Client: What surface does this nanobody cover on its target, an endonuclease from Candidatus Nealsonbacteria?

Target: MYWVYFLYSNSKRNVYVGCASDLKRRLKEHNDGLVESTKNRKPFTLIYKEKYDTLSLARRREDYIAPYA

Starting nanobody: QVQLVESGGGLVQAGGSLRLSCAASGFISSINLKGWYRQAPGKEREFVAAIFSSNGNTYYADSVKGRFTISRDNAKNTVYLQMNSLKPEDTAVYYCAVINFGVADSGGAYAYWGQGTQVTVSS

Here is the predicted structure of the unmutated complex.
Amino acid sequence: MYWVYFLYSNSKRNVYVGCASDLKRRLKEHNDGLVESTKNRKPFTLIYKEKYDTLSLARRREDYIAPYA
Amino acid sequence: QVQLVESGGGLVQAGGSLRLSCAASGFISSINLKGWYRQAPGKEREFVAAIFSSNGNTYYADSVKGRFTISRDNAKNTVYLQMNSLKPEDTAVYYCAVINFGVADSGGAYAYWGQGTQVTVSS
């Protein structure tokens, strides 16, 4: 089970698009500053998620959306 | 650039229903996320519900799942929140938001917020 998700940056007022298998853990990592690409944009609110059966499907969806974010 | 106007708030007894509306004007990208947030006195603003333009998929906070329904009317650039089985803890100012993906000069997705509409649920 894989998730494509959107995080709203409360500090930068923009959106991050990501993909993960354990969304609860991944959100905590983002908010703890453990994700290099987003450490300067914390804290985050989870504002959307979509479920996919395979990593390939989730990554394809993420790749479609991410250039807009 | 994007203006949002909420309506439909008011006073309702516990167990009742309300329907909020949010009319958007200005430029909204075909890829956008419309949603509802709320803020009770002395608390942080919290996420309530969202609907994604790309596929119509919805996402709800656990506290409202099964009771609230987000929907949209693309022709009117309007998003709705149907709130059923209301509880006193749902009392808050409800804000509409649009996350506008692909904003050209910012290089990212930006949030636009409405003024809020008060919902008060009496016991």

Consultant: It covers a largely hydrophobic stretch of target strands, including Phe6, Tyr8, Val15, Ile47 and Tyr48, and a helix bearing Arg61, Tyr64 and Ile65. Numbering runs sequentially along each chain, not by an antibody scheme. All structures and outcomes are computed rather than measured, reflecting how a structure prediction model rates each variant's interface.

Client: In CDR2, the binder's Phe52 touches target Phe6, Tyr48 and Ile65. What does F52K do?

Consultant: The design is far less likely to bind, by the model. No reliable pose emerges, probably because lysine brings a charge into a hydrophobic patch.

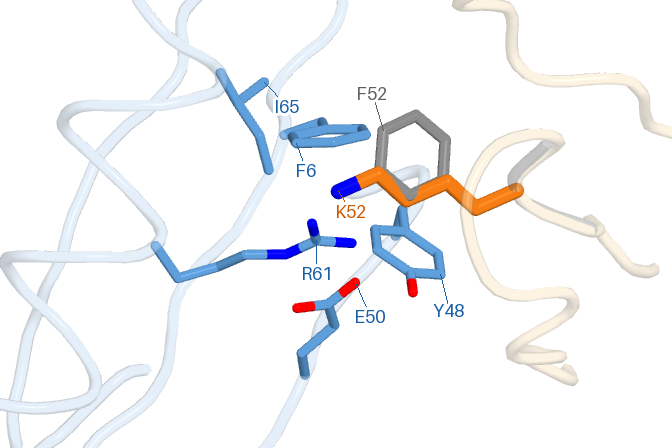
F52K, overlaid on the parent's pose, with the old side chain gray, the new one orange, and target residues including Phe6, Tyr48 and Ile65 blue. Throughout, dashed lines are the polar contacts of just the one model drawn; the discussion ignores those that don't recur across predictions.

Client: And N57T, where the binder's asparagine rests against target Tyr48?

Consultant: It is computed to be unfavorable. Threonine still meets Tyr48, while contacts elsewhere are both gained and lost, so the cause is unclear.

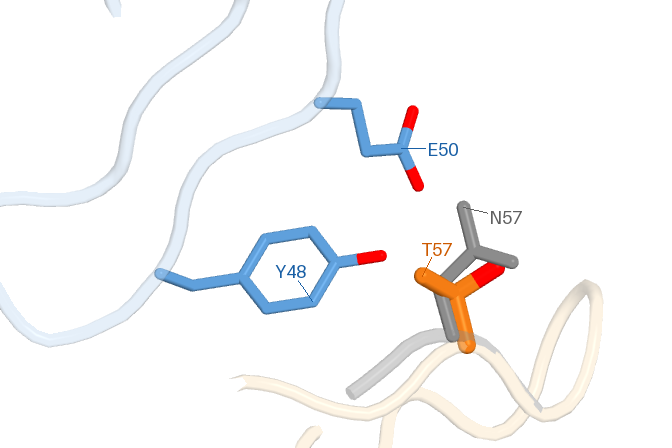
N57T beside target Tyr48 and Glu50.

Client: Ile99 in CDR3 contacts target Val15 and Ile47. How does I99T fare?

Consultant: This design is expected to be a much weaker binder, and cannot be placed with confidence. The smaller, polar threonine may remove hydrophobic support that this parent sequence needs.

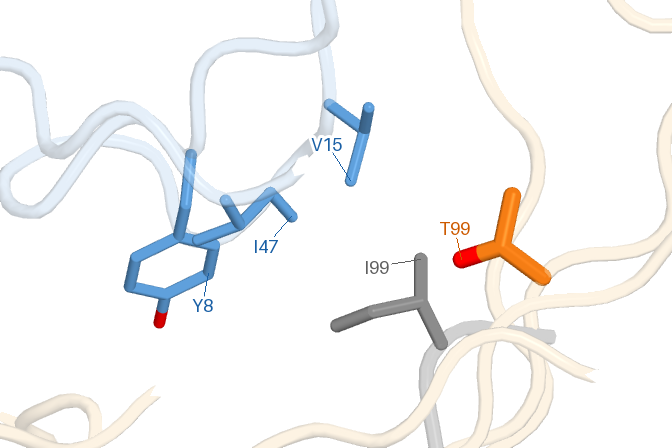
I99T with target Tyr8, Val15 and Ile47.

Client: What about N55P? That CDR2 asparagine hydrogen-bonds to target Glu50.

Consultant: The substitution is predicted to be harmful. Proline only grazes target Arg61 and cannot donate a hydrogen bond to Glu50, which may explain the cost.

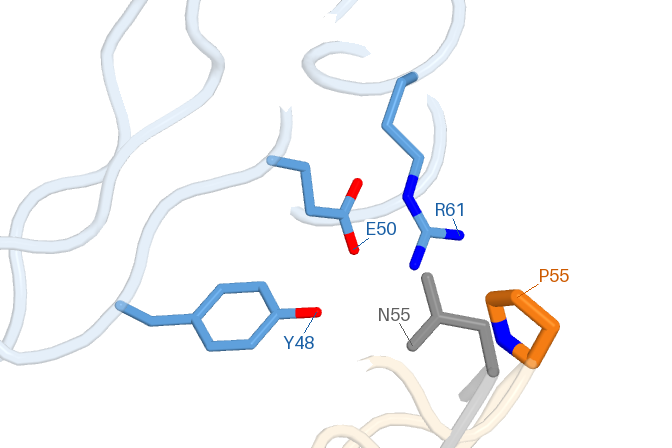
N55P near target Tyr48, Glu50 and Arg61.

Client: Next door, binder Ser54 hydrogen-bonds to target Arg61. What happens with S54L?

Consultant: The design is more likely to bind, by the model, and becomes the parent sequence. Leucine lies against target Tyr64. That nonpolar contact seems to outweigh losing both the serine's bond and a backbone bond from binder Gly102 to target Tyr68.

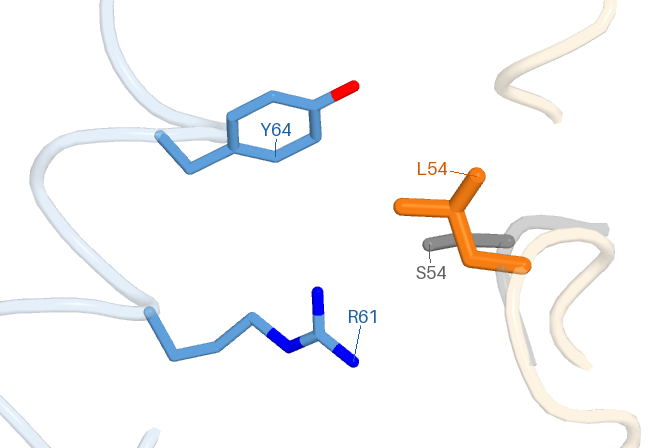
S54L with target Arg61 and Tyr64.

Client: Phe101 in CDR3 now touches target Phe6, Val15, Ile65, Tyr68 and Ala69. What of F101Y?

Consultant: It is computed to be highly unfavorable, with no dependable pose. The added hydroxyl probably lands in hydrophobic surroundings without a partner.

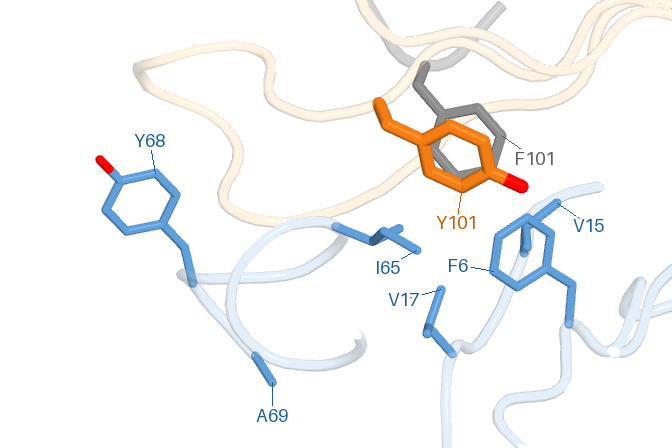
F101Y among target Phe6, Val15, Val17 and Ile65.

Client: And F52Y, at the binder ring that meets target Phe6, Tyr48 and Ile65?

Consultant: A much weaker binder is expected. Tyrosine keeps both aromatic neighbors but loses Ile65. Together with the lysine result, this suggests the site tolerates polar groups poorly.

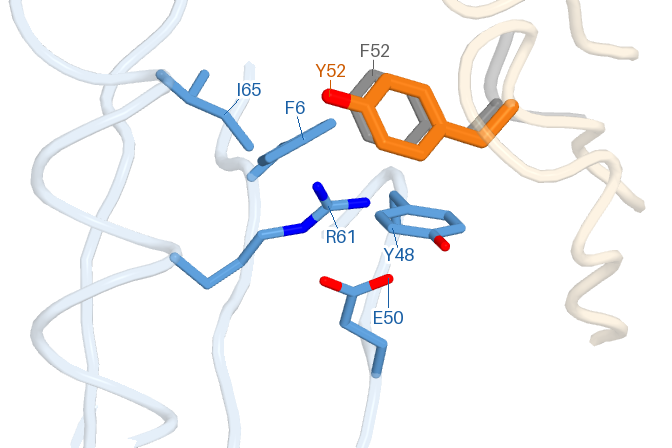
F52Y with target Phe6, Tyr48 and Ile65.

Client: Ala109 in CDR3 sits against target Val15. Does A109V matter?

Consultant: It is predicted to be harmless but no improvement, so the parent sequence stays. Valine makes a backbone hydrogen bond with Val15 and touches target Ala69, gains perhaps offset by lost packing against Val15 and between binder Phe101 and target Tyr68.

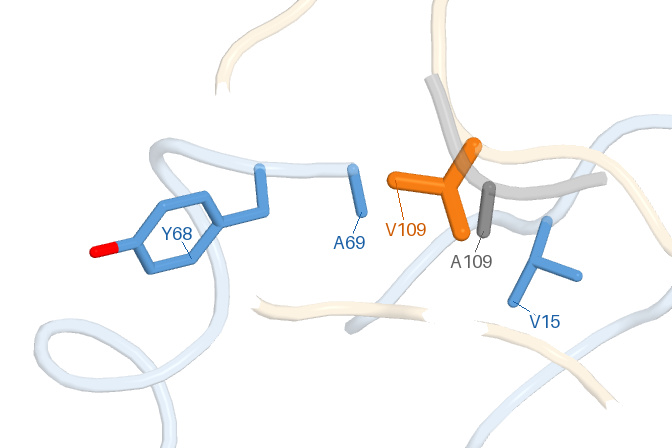
A109V near target Val15, Tyr68 and Ala69.

Client: What about A109I, replacing the same alanine beside target Val15?

Consultant: That is computed to be favorable and joins S54L in the parent sequence. Isoleucine forms the backbone bond while staying packed against Val15, and binder Phe101 shifts from target Tyr68 and Ala69 to Val17. Since valine also makes the bond, the longer side chain's fit probably supplies the advantage.

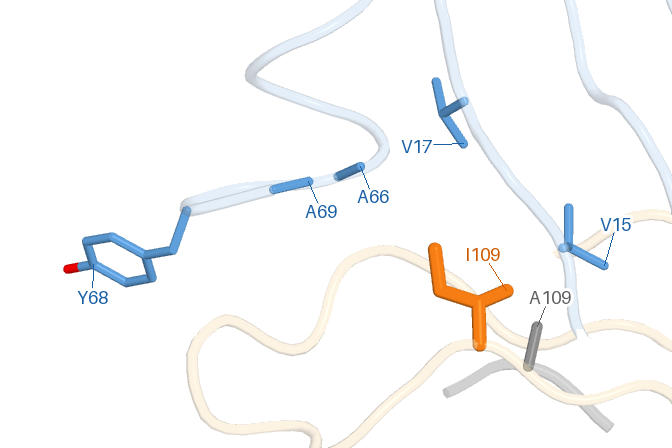
A109I with target Val15, Val17, Tyr68 and Ala69.

Client: Ala111, also in CDR3, only brushes target Tyr8 and Arg13. How does A111P do?

Consultant: The design is expected to be a stronger binder, and Pro111 is carried forward. Its ring settles against target Tyr8 and Val15, plausibly filling space while stiffening the loop.

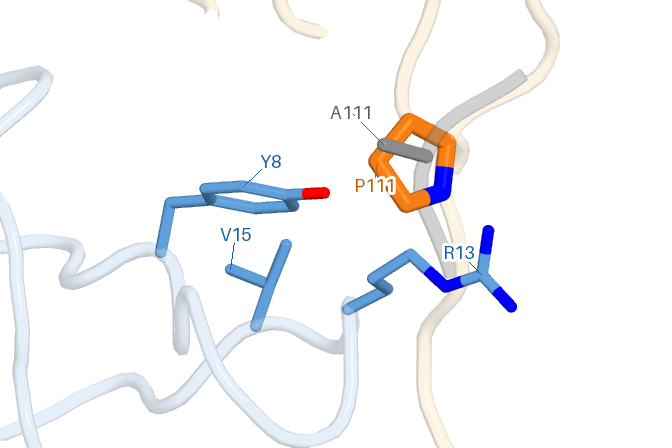
A111P beside target Tyr8, Arg13 and Val15.

Client: In CDR1, Leu33 contacts target Phe6, Ile47 and Tyr48. What does L33H change?

Consultant: The design is about as likely to bind, by the model, so leucine stays. Histidine keeps those neighbors and hydrogen-bonds to the Ile47 backbone, which may merely repay the cost of burying a polar ring.

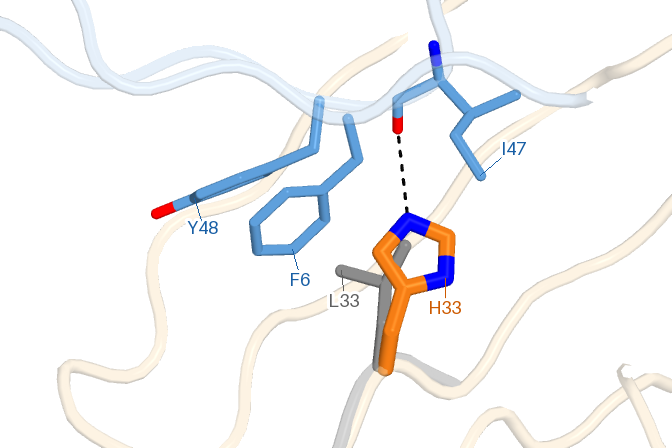
L33H with target Phe6, Ile47 and Tyr48.

Client: Ile31 in that loop now lies against target Tyr64 and Ile65. And I31F?

Consultant: It is predicted to be very harmful. Phenylalanine touches only Tyr64, and binder Leu54 loses its own contact there. The bulky ring likely disrupts their shared fit along the helix.

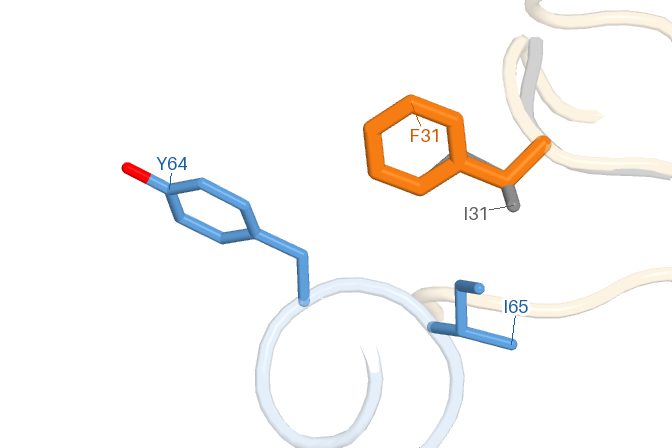
I31F beside target Tyr64 and Ile65.

Client: How about I31V, at the same spot against target Tyr64 and Ile65?

Consultant: That is computed to be neutral and is not kept. Valine reaches both residues, so a compact branched side chain appears sufficient.

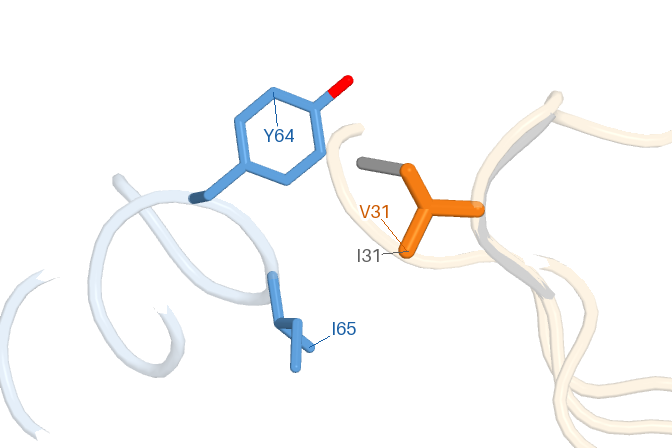
I31V beside target Tyr64 and Ile65.

Client: Binder Pro111 rests on target Tyr8 and Val15. What follows from P111T?

Consultant: By the model, the design is far less likely to bind. Threonine finds no lasting contact, binder Ile109 loses its backbone bond to Val15, and binder Tyr110 leaves target Arg13 and Asn14. Proline probably holds this whole stretch in shape.

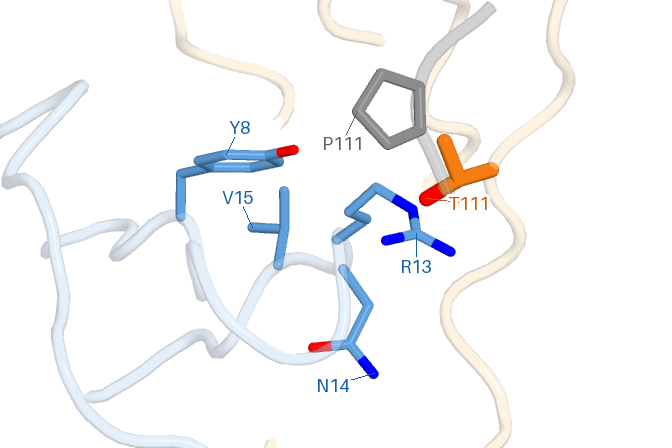
P111T with target Tyr8, Arg13, Asn14 and Val15.

Client: What about L33I, where the binder's leucine meets target Phe6, Ile47 and Tyr48?

Consultant: A weaker binder is expected. Isoleucine keeps Phe6 and Tyr48 but misses Ile47, which leucine and histidine both reach, so shape seems to matter more than hydrophobicity alone.

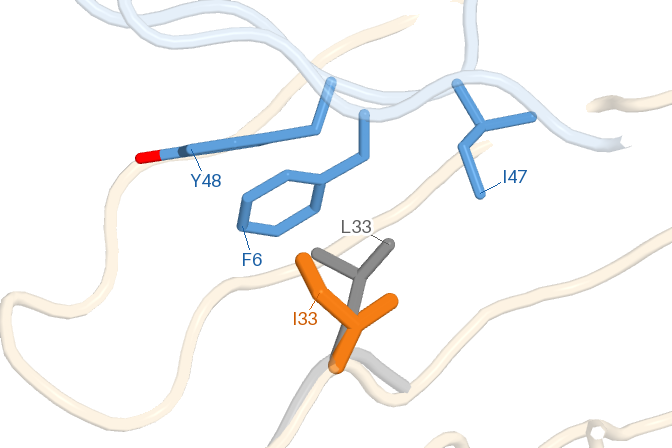
L33I with target Phe6, Ile47 and Tyr48.

Client: And I99T on the current parent sequence, where binder Ile99 touches just target Val15?

Consultant: Here it is predicted to be harmless, though without benefit, and is not adopted. Threonine keeps the Val15 contact. The large penalty seen earlier may vanish because the retained substitutions now support CDR3, but no design isolates which is responsible.

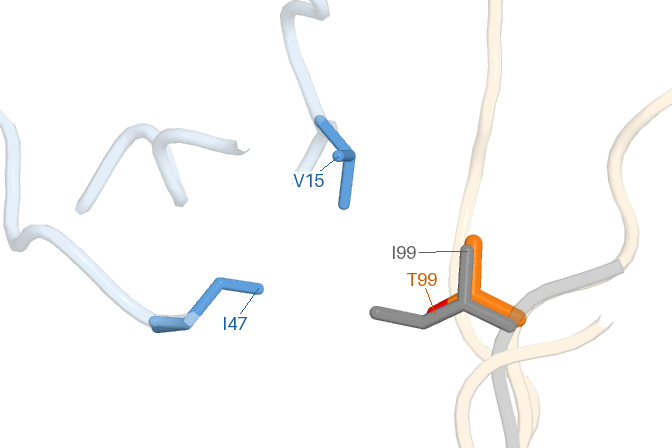
I99T with target Val15 and Ile47.

Client: Which design comes out best overall?

Consultant: S54L+A109I+A111P, which has a confidently predicted interface and is expected to be a much stronger binder than the start.

Its sequence: QVQLVESGGGLVQAGGSLRLSCAASGFISSINLKGWYRQAPGKEREFVAAIFSLNGNTYYADSVKGRFTISRDNAKNTVYLQMNSLKPEDTAVYYCAVINFGVADSGGIYPYWGQGTQVTVSS

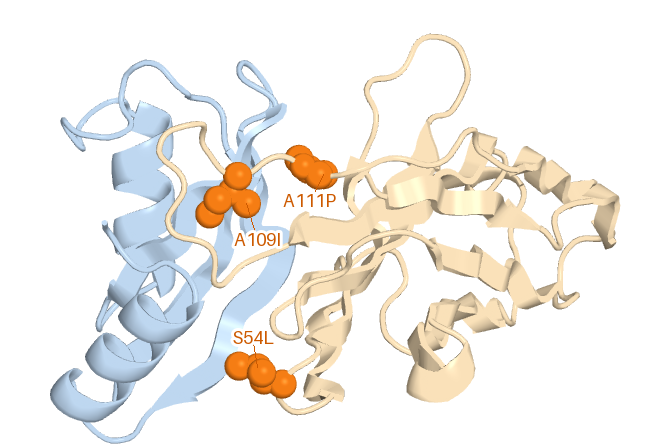
The whole final complex, with the target pale blue, the binder pale orange, and the S54L+A109I+A111P side chains as orange spheres.

Client: So what does this target want from a binder?

Consultant: The predictions favor a hydrophobic center, with binder Phe52 and Phe101 against target Phe6 and Ile65. Along the target helix, they favor leucine at binder position 54 and a compact isoleucine or valine at 31. Binder position 33 takes leucine or histidine, both reaching target Ile47. Asparagine is preferred at binder positions 55 and 57, bonding to target Glu50 and touching Tyr48 respectively.

In CDR3, they favor Ile109 pairing its backbone with target Val15, and Pro111 against target Tyr8 and Val15. Isoleucine is the safer choice at binder position 99, where tolerance for threonine depends on the rest of the design.

They argue against tyrosine at binder position 52 or 101, lysine at 52, a bulky ring at 31, isoleucine at 33, proline at 55, and threonine at 57 or 111.